A phenylalanine on a strand of the target, an ABM domain-containing protein, offers a binder both an aromatic ring and an accessible backbone. The nanobody varied here meets that strand and the helices beside it. All structures and binding effects that follow are computed, not measured.

Target sequence: MKFVQIIDFETERLDEMEQLLEGARQRMEGQEGGPTHRILLKDRDTPGRYLAVIEFESFEEAMRNNERPETSQMAEQLGALCTRAPRFVNCDLVDSRELK

Starting nanobody: EVQLVESGGGLVQPGGSLRLSCAASGRLSDFKMLAWYRQAPGKGRELVAGIIGDEYPKYADSVKGRFTISRDNAKNTLYLQMNSLRPEDTAVYYCAASRENLGYYYLSKEEAYDYWGQGTLVTVSS

Numbering runs sequentially along each chain and follows no antibody scheme. Each round mutates the current lead, meaning the best nanobody so far, and only an improvement is carried forward.

Q: Binder G103, in the CDR3 loop, only grazes target F88. Is G103I predicted to improve, impair or maintain binding?

A: It is predicted to impair binding severely. No reliable bound structure emerges, which suggests that a branched side chain has no room here.

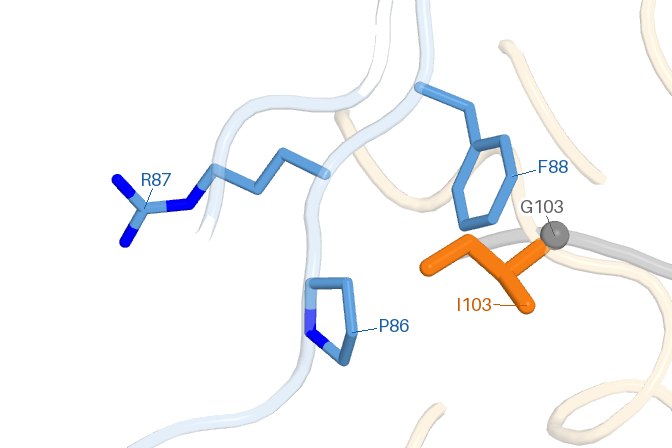
G103I is overlaid on the earlier design's pose near target P86, R87 and F88, with the old side chain gray, the new one orange and target residues blue. These views use one predicted model apiece and draw its polar contacts as dashes; only those that persist from model to model count as bonds in the text.

Q: Binder E55, in CDR2, rests against target F59. Is E55L expected to enhance or reduce affinity?

A: It is expected to enhance it, and the variant becomes the current lead. Leucine keeps target F59 and adds M63 and N90, plausibly because a nonpolar side chain suits this largely oily patch.

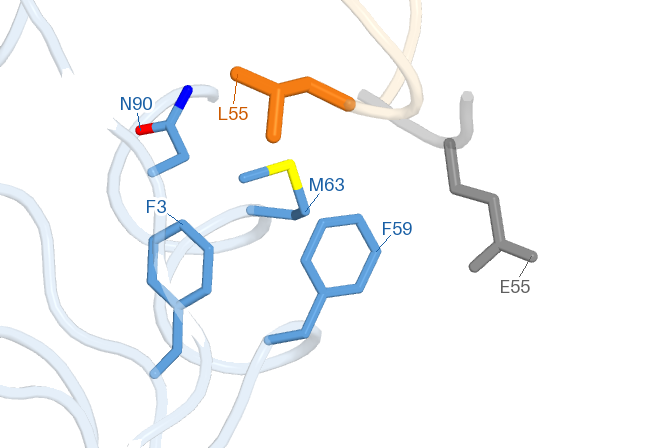
E55L is shown with target F3, F59, M63 and N90.

Q: Binder Y56, also in CDR2, lies against target F59 and M63. Should Y56K be considered a downgrade?

A: Yes, a predicted downgrade. Lysine forms a salt bridge with target E67 but leaves F59 and M63, and the charge pair apparently cannot repay that lost packing.

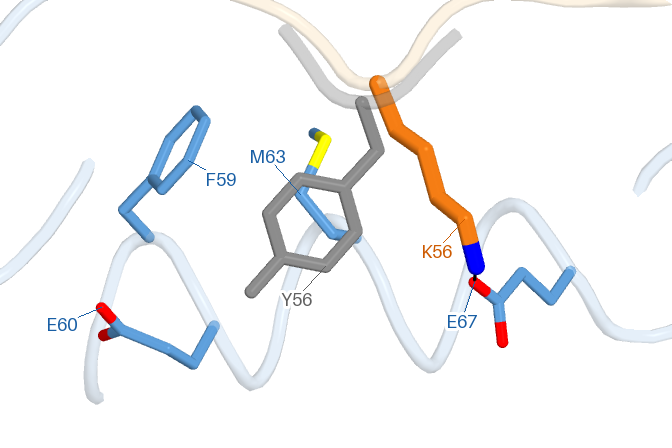
Y56K is shown with target F59, M63 and E67.

Q: Binder L55 touches target F59, M63 and N90, while Y105 in CDR3 covers target A75 and E76. Does L55W+Y105K compromise binding?

A: Yes, heavily in the prediction, which cannot place the binder with confidence. Tryptophan may be too bulky, or lysine may poorly replace a ring lying on a helix; this round cannot separate the two.

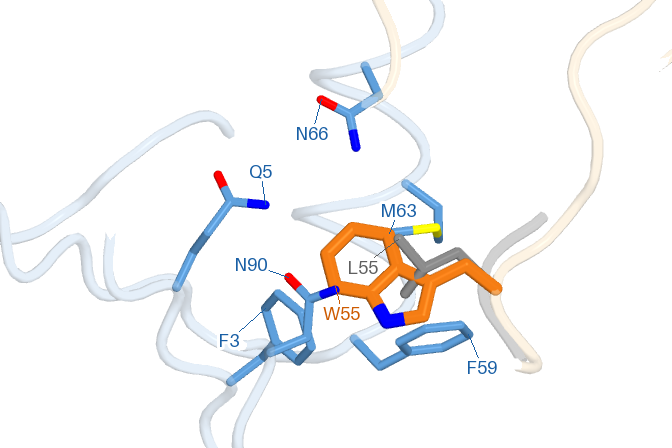
L55W is overlaid on the earlier design's pose near target F59, M63 and N90.

Q: Binder L102, in CDR3, leans on target A85. How does the L102Y variant bind compared with the current lead?

A: It is predicted to bind more tightly and is kept. Tyrosine reaches target R87 as well as A85, and binder L55 picks up target F3. The ring probably gives the long arginine side chain a broad surface to lie against.

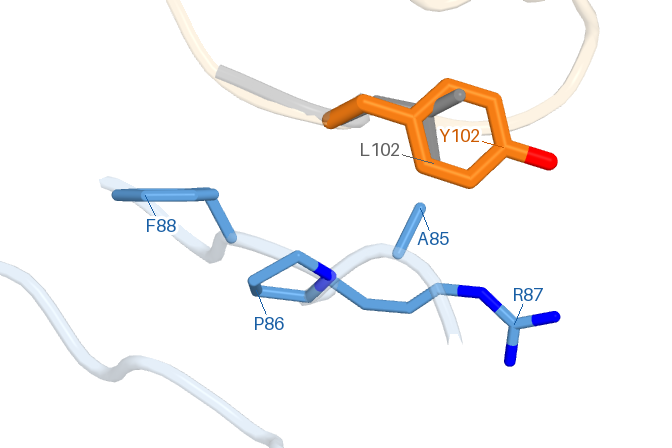
L102Y is shown with target A85, P86, R87 and F88.

Q: Binder Y56 still sits on target F59 and M63. Does Y56M loosen the binder's hold?

A: Yes, the modelled hold is much reduced. Methionine retains target M63 but misses F59, so in this setting it seems to cover the patch less well.

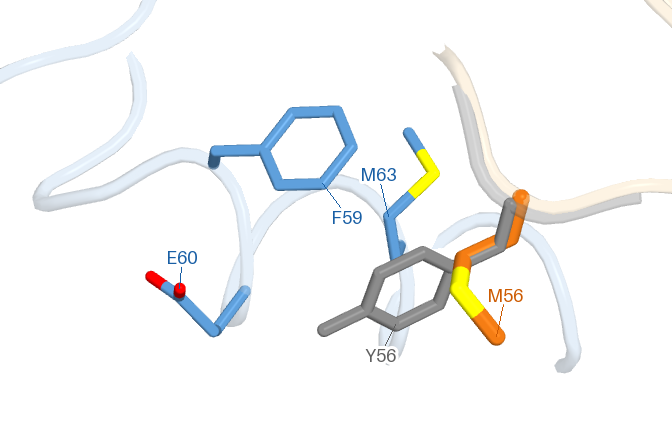
Y56M is shown with target F59, E60 and M63.

Q: Binder E100, in CDR3, lies against target R87 and forms a salt bridge with it. Is E100Y predicted to improve, impair or maintain binding?

A: It is predicted to impair binding. Tyrosine still touches target R87, but a neutral ring cannot supply the salt bridge, which probably explains the drop.

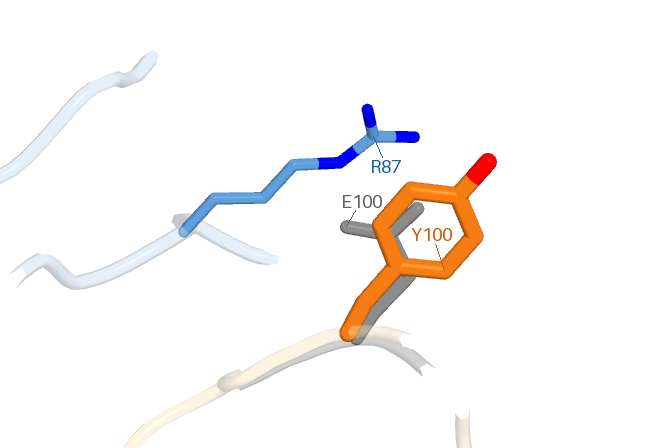
E100Y is shown with target R87.

Q: With binder E100 still paired to target R87, is E100R expected to enhance or reduce affinity?

A: It is expected to reduce it sharply. The new arginine touches target R87, bringing like charges together. The ranking of negative above neutral above positive suggests that charge governs this position.

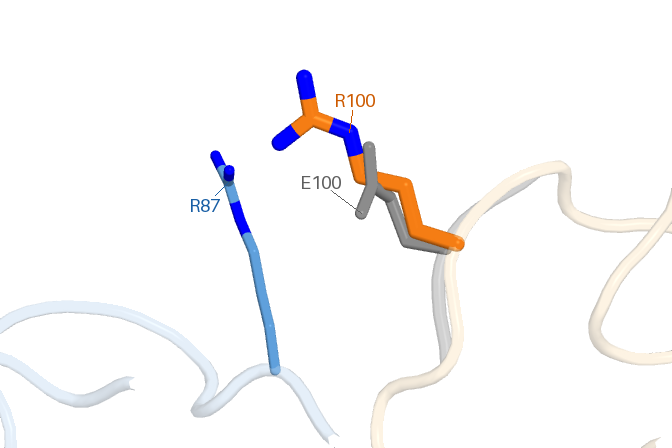
E100R is shown with target R87.

Q: Binder Y102 contacts target A85 and R87, and binder Y105 contacts target A75 and E76. Should Y102W+Y105R count as a downgrade?

A: Yes, a large predicted one, with no dependable bound structure to explain it. This is another variant that trades binder Y105 for a positive side chain, but the larger ring at 102 could equally be responsible.

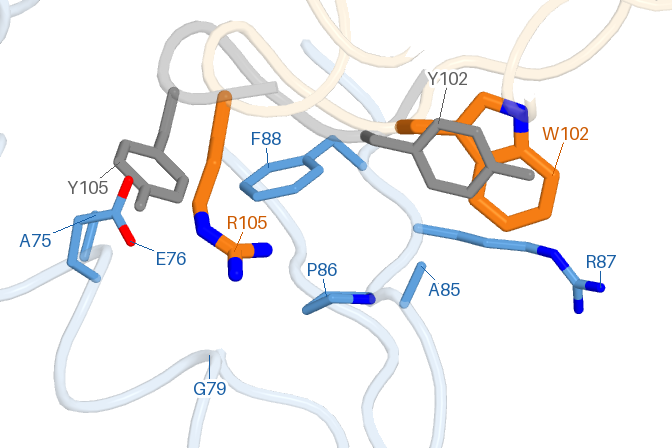
Y102W+Y105R is shown with target A75, E76, A85 and R87.

Q: Binder L55 now touches target F3, F59, M63 and N90, while P57 in CDR2 has no lasting contact. Does L55E+P57T compromise binding?

A: No, it is a predicted improvement and becomes the current lead. Glutamate keeps only target F59 and threonine just brushes M63, but binder Y56 gains hydrogen bonds to target Q5 and N66. Since leucine beats glutamate when changed alone, replacing proline may be what helps, perhaps by letting the loop resettle, though P57T is not tested separately.

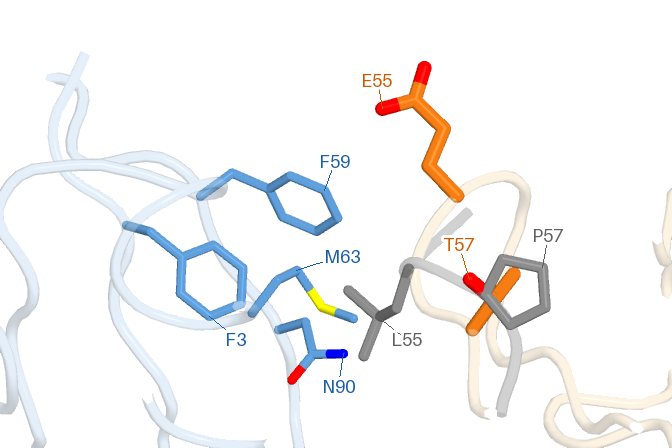
L55E+P57T is shown with target F3, F59, M63 and N90.

Q: Binder Y104, in CDR3, rests on target N66. How does the Y104P variant bind compared with the current lead?

A: It is predicted to bind far more weakly. Proline still meets target N66, but binder Y56 loses its hydrogen bonds to target Q5 and N66. Proline's constrained backbone may distort CDR3 and disturb the neighbouring loop.

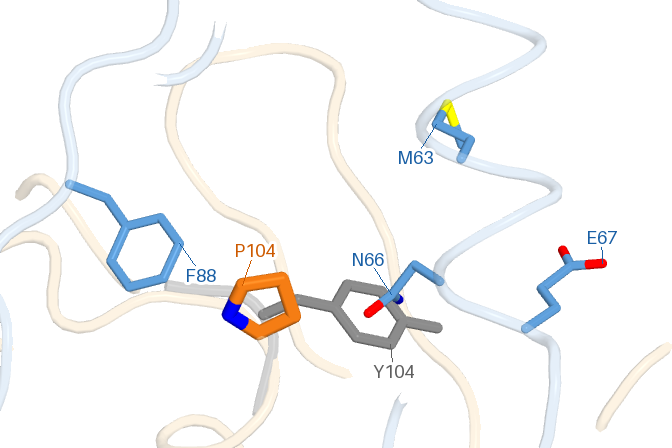
Y104P is shown with target M63, N66, E67 and F88.

Q: Binder Y102 lies on target A85 and R87, and binder Y104 on target N66. Does Y102L+Y104F weaken the hold?

A: Yes, the computed hold is reduced. Leucine only skims target A85 through F88, while phenylalanine keeps N66. Undoing the earlier gain at 102 is a plausible cause, although the hydroxyl removed at 104 may also matter.

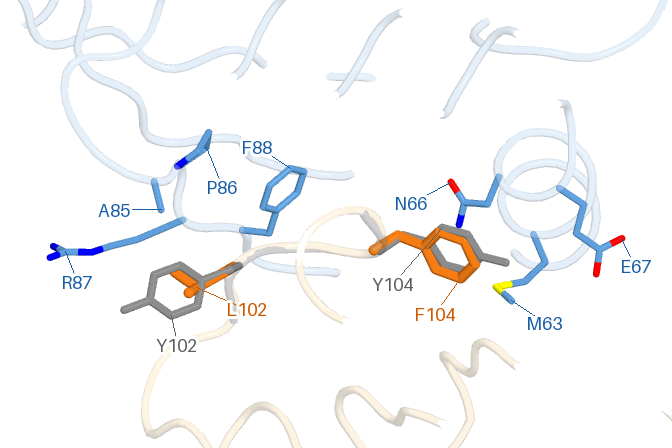
Y102L+Y104F is shown with target N66, A85, R87 and F88.

Q: Binder Y56 covers target F59 and M63 and hydrogen-bonds to Q5 and N66, while S98 in CDR3 makes no persistent contact. Is Y56M+S98A predicted to improve, impair or maintain binding?

A: It is predicted to improve binding, and both mutations are carried forward. Methionine gives up the hydrogen bonds but keeps target F59 and M63, and alanine stays out of regular contact. Binder Y104 gains target M63, while binder Y106 leaves target A85. These contacts do not clearly explain the gain. Y56M alone fares badly in an earlier lead, so S98A or the intervening changes at 55 and 57 may make the difference.

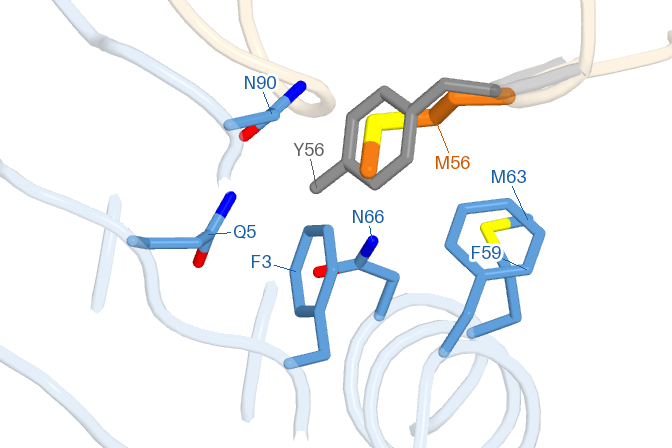
Y56M is shown with target Q5, F59, M63 and N66.

Q: Binder G103 grazes target F88, and Y106 in CDR3 brushes target G79 and P86. Is G103M+Y106H expected to enhance or reduce affinity?

A: It is expected to reduce it greatly. Methionine reaches target A75 and F88, but histidine finds no stable partner and binder Y102 loses target R87. Bulk at 103 may displace the loop, though either mutation could contribute.

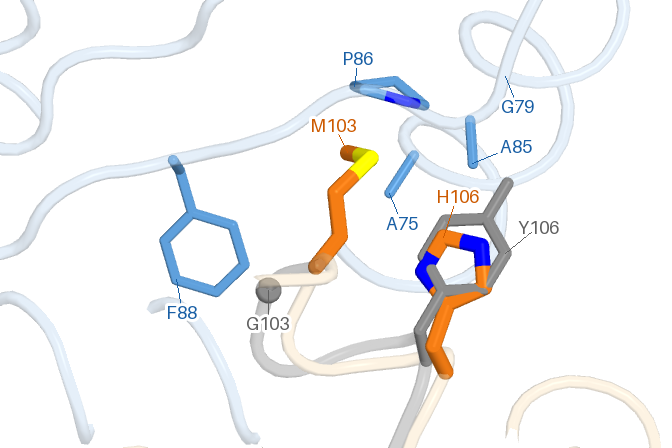
G103M+Y106H is shown with target A75, G79, P86 and F88.

Q: Binder M56 sits against target F59 and M63, and binder G103 lightly meets target F88. Is M56T+G103Y a downgrade?

A: Yes, a steep predicted downgrade, and the binder docks differently. Tyrosine contacts target Q5, N66 and F88, with a hydrogen bond to Q5, while threonine has no steady partner. The new contacts apparently cannot make up for losing the old arrangement.

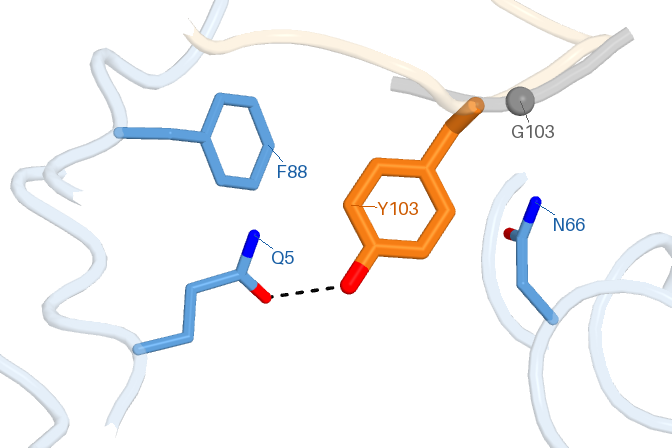
G103Y is shown near target Q5, N66 and F88, with the old binder overlaid on the new pose.

Q: Binder Y104 now spans target M63 and N66. Does Y104S compromise binding?

A: Yes, it is predicted to. Serine hydrogen-bonds to target N66, and binder M56 adds target F3 and N90, but the ring's packing is gone and is probably worth more.

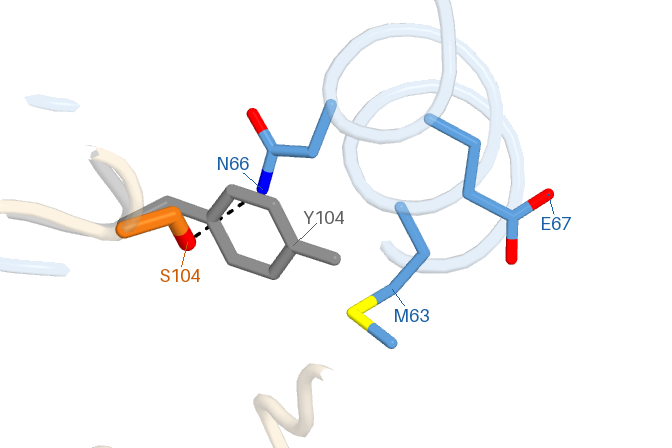
Y104S is shown with target M63, N66 and E67.

Q: Binder N101, in CDR3, nestles against target F88 and hydrogen-bonds to its backbone through both main chain and side chain. How does the N101S variant compare with the current lead?

A: It is predicted to bind more weakly. The main-chain bond and packing survive, but the side-chain bond disappears, presumably because serine is too short.

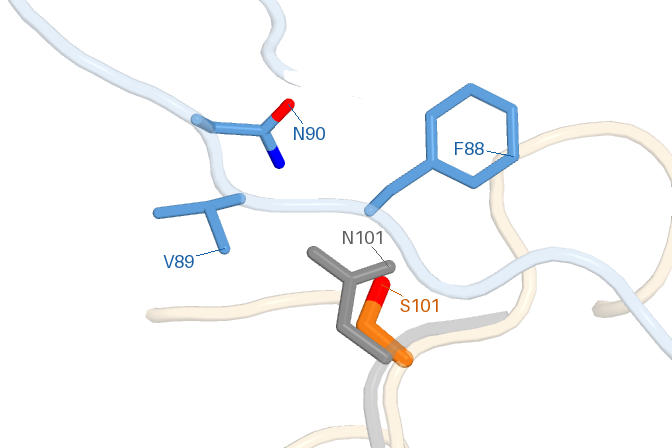
N101S is shown with target F88, V89 and N90.

Q: Binder Y104 remains against target M63 and N66. Does Y104L reduce the hold?

A: Yes, the modelled hold is reduced. Leucine touches the same residues, while binder Y105 loses target S72 and binder Y106 regains target A85. The contacts offer no clear cause, though a flat ring may fit better than a branched chain.

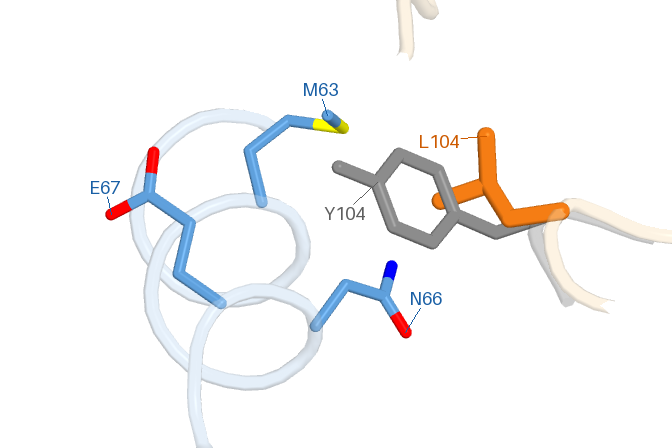
Y104L is shown with target M63, N66 and E67.

The best design overall carries Y56M+P57T+S98A+L102Y, with position 55 back at its starting glutamate. It is predicted to bind far better than the start, and its interface is modelled with confidence.

Final nanobody: EVQLVESGGGLVQPGGSLRLSCAASGRLSDFKMLAWYRQAPGKGRELVAGIIGDEMTKYADSVKGRFTISRDNAKNTLYLQMNSLRPEDTAVYYCAAARENYGYYYLSKEEAYDYWGQGTLVTVSS

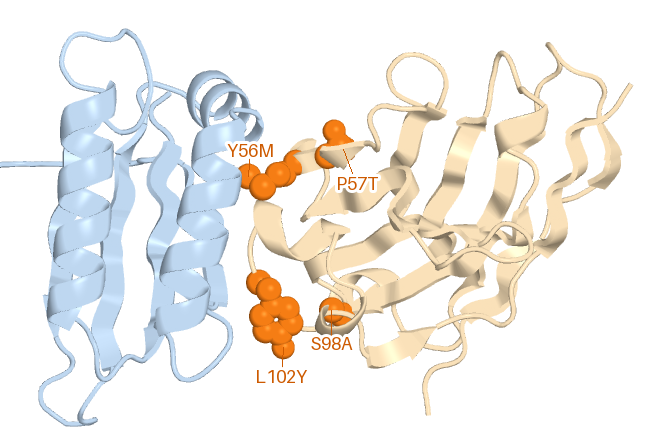
The whole final complex is shown with the target pale blue, the binder pale orange and the side chains that differ from the start as orange spheres.

Along the target's strand, the predictions favor asparagine at binder 101 to bond with the backbone of target F88, tyrosine at 102 against target A85 and R87, and glycine at 103, where space seems tight. They also prefer glutamate at binder 100, although its salt bridge to target R87 is not among the final model's steady contacts.

On the helices, they favor binder Y104 over target M63 and N66, and binder Y105 over target S72, A75 and E76, though 105 is only ever mutated alongside another position. Target F59 and M63 call for a sizeable hydrophobic side chain at binder 56, tyrosine or methionine depending on the surrounding sequence. Binder 55 can meet target F59 with leucine or glutamate, and the best combination puts E55 and M56 with T57 and A98.

The predictions disfavor positive charge at binder 56 or 100, bulk at 103, a shorter side chain at 101, and loss of the ring at 104, above all to proline.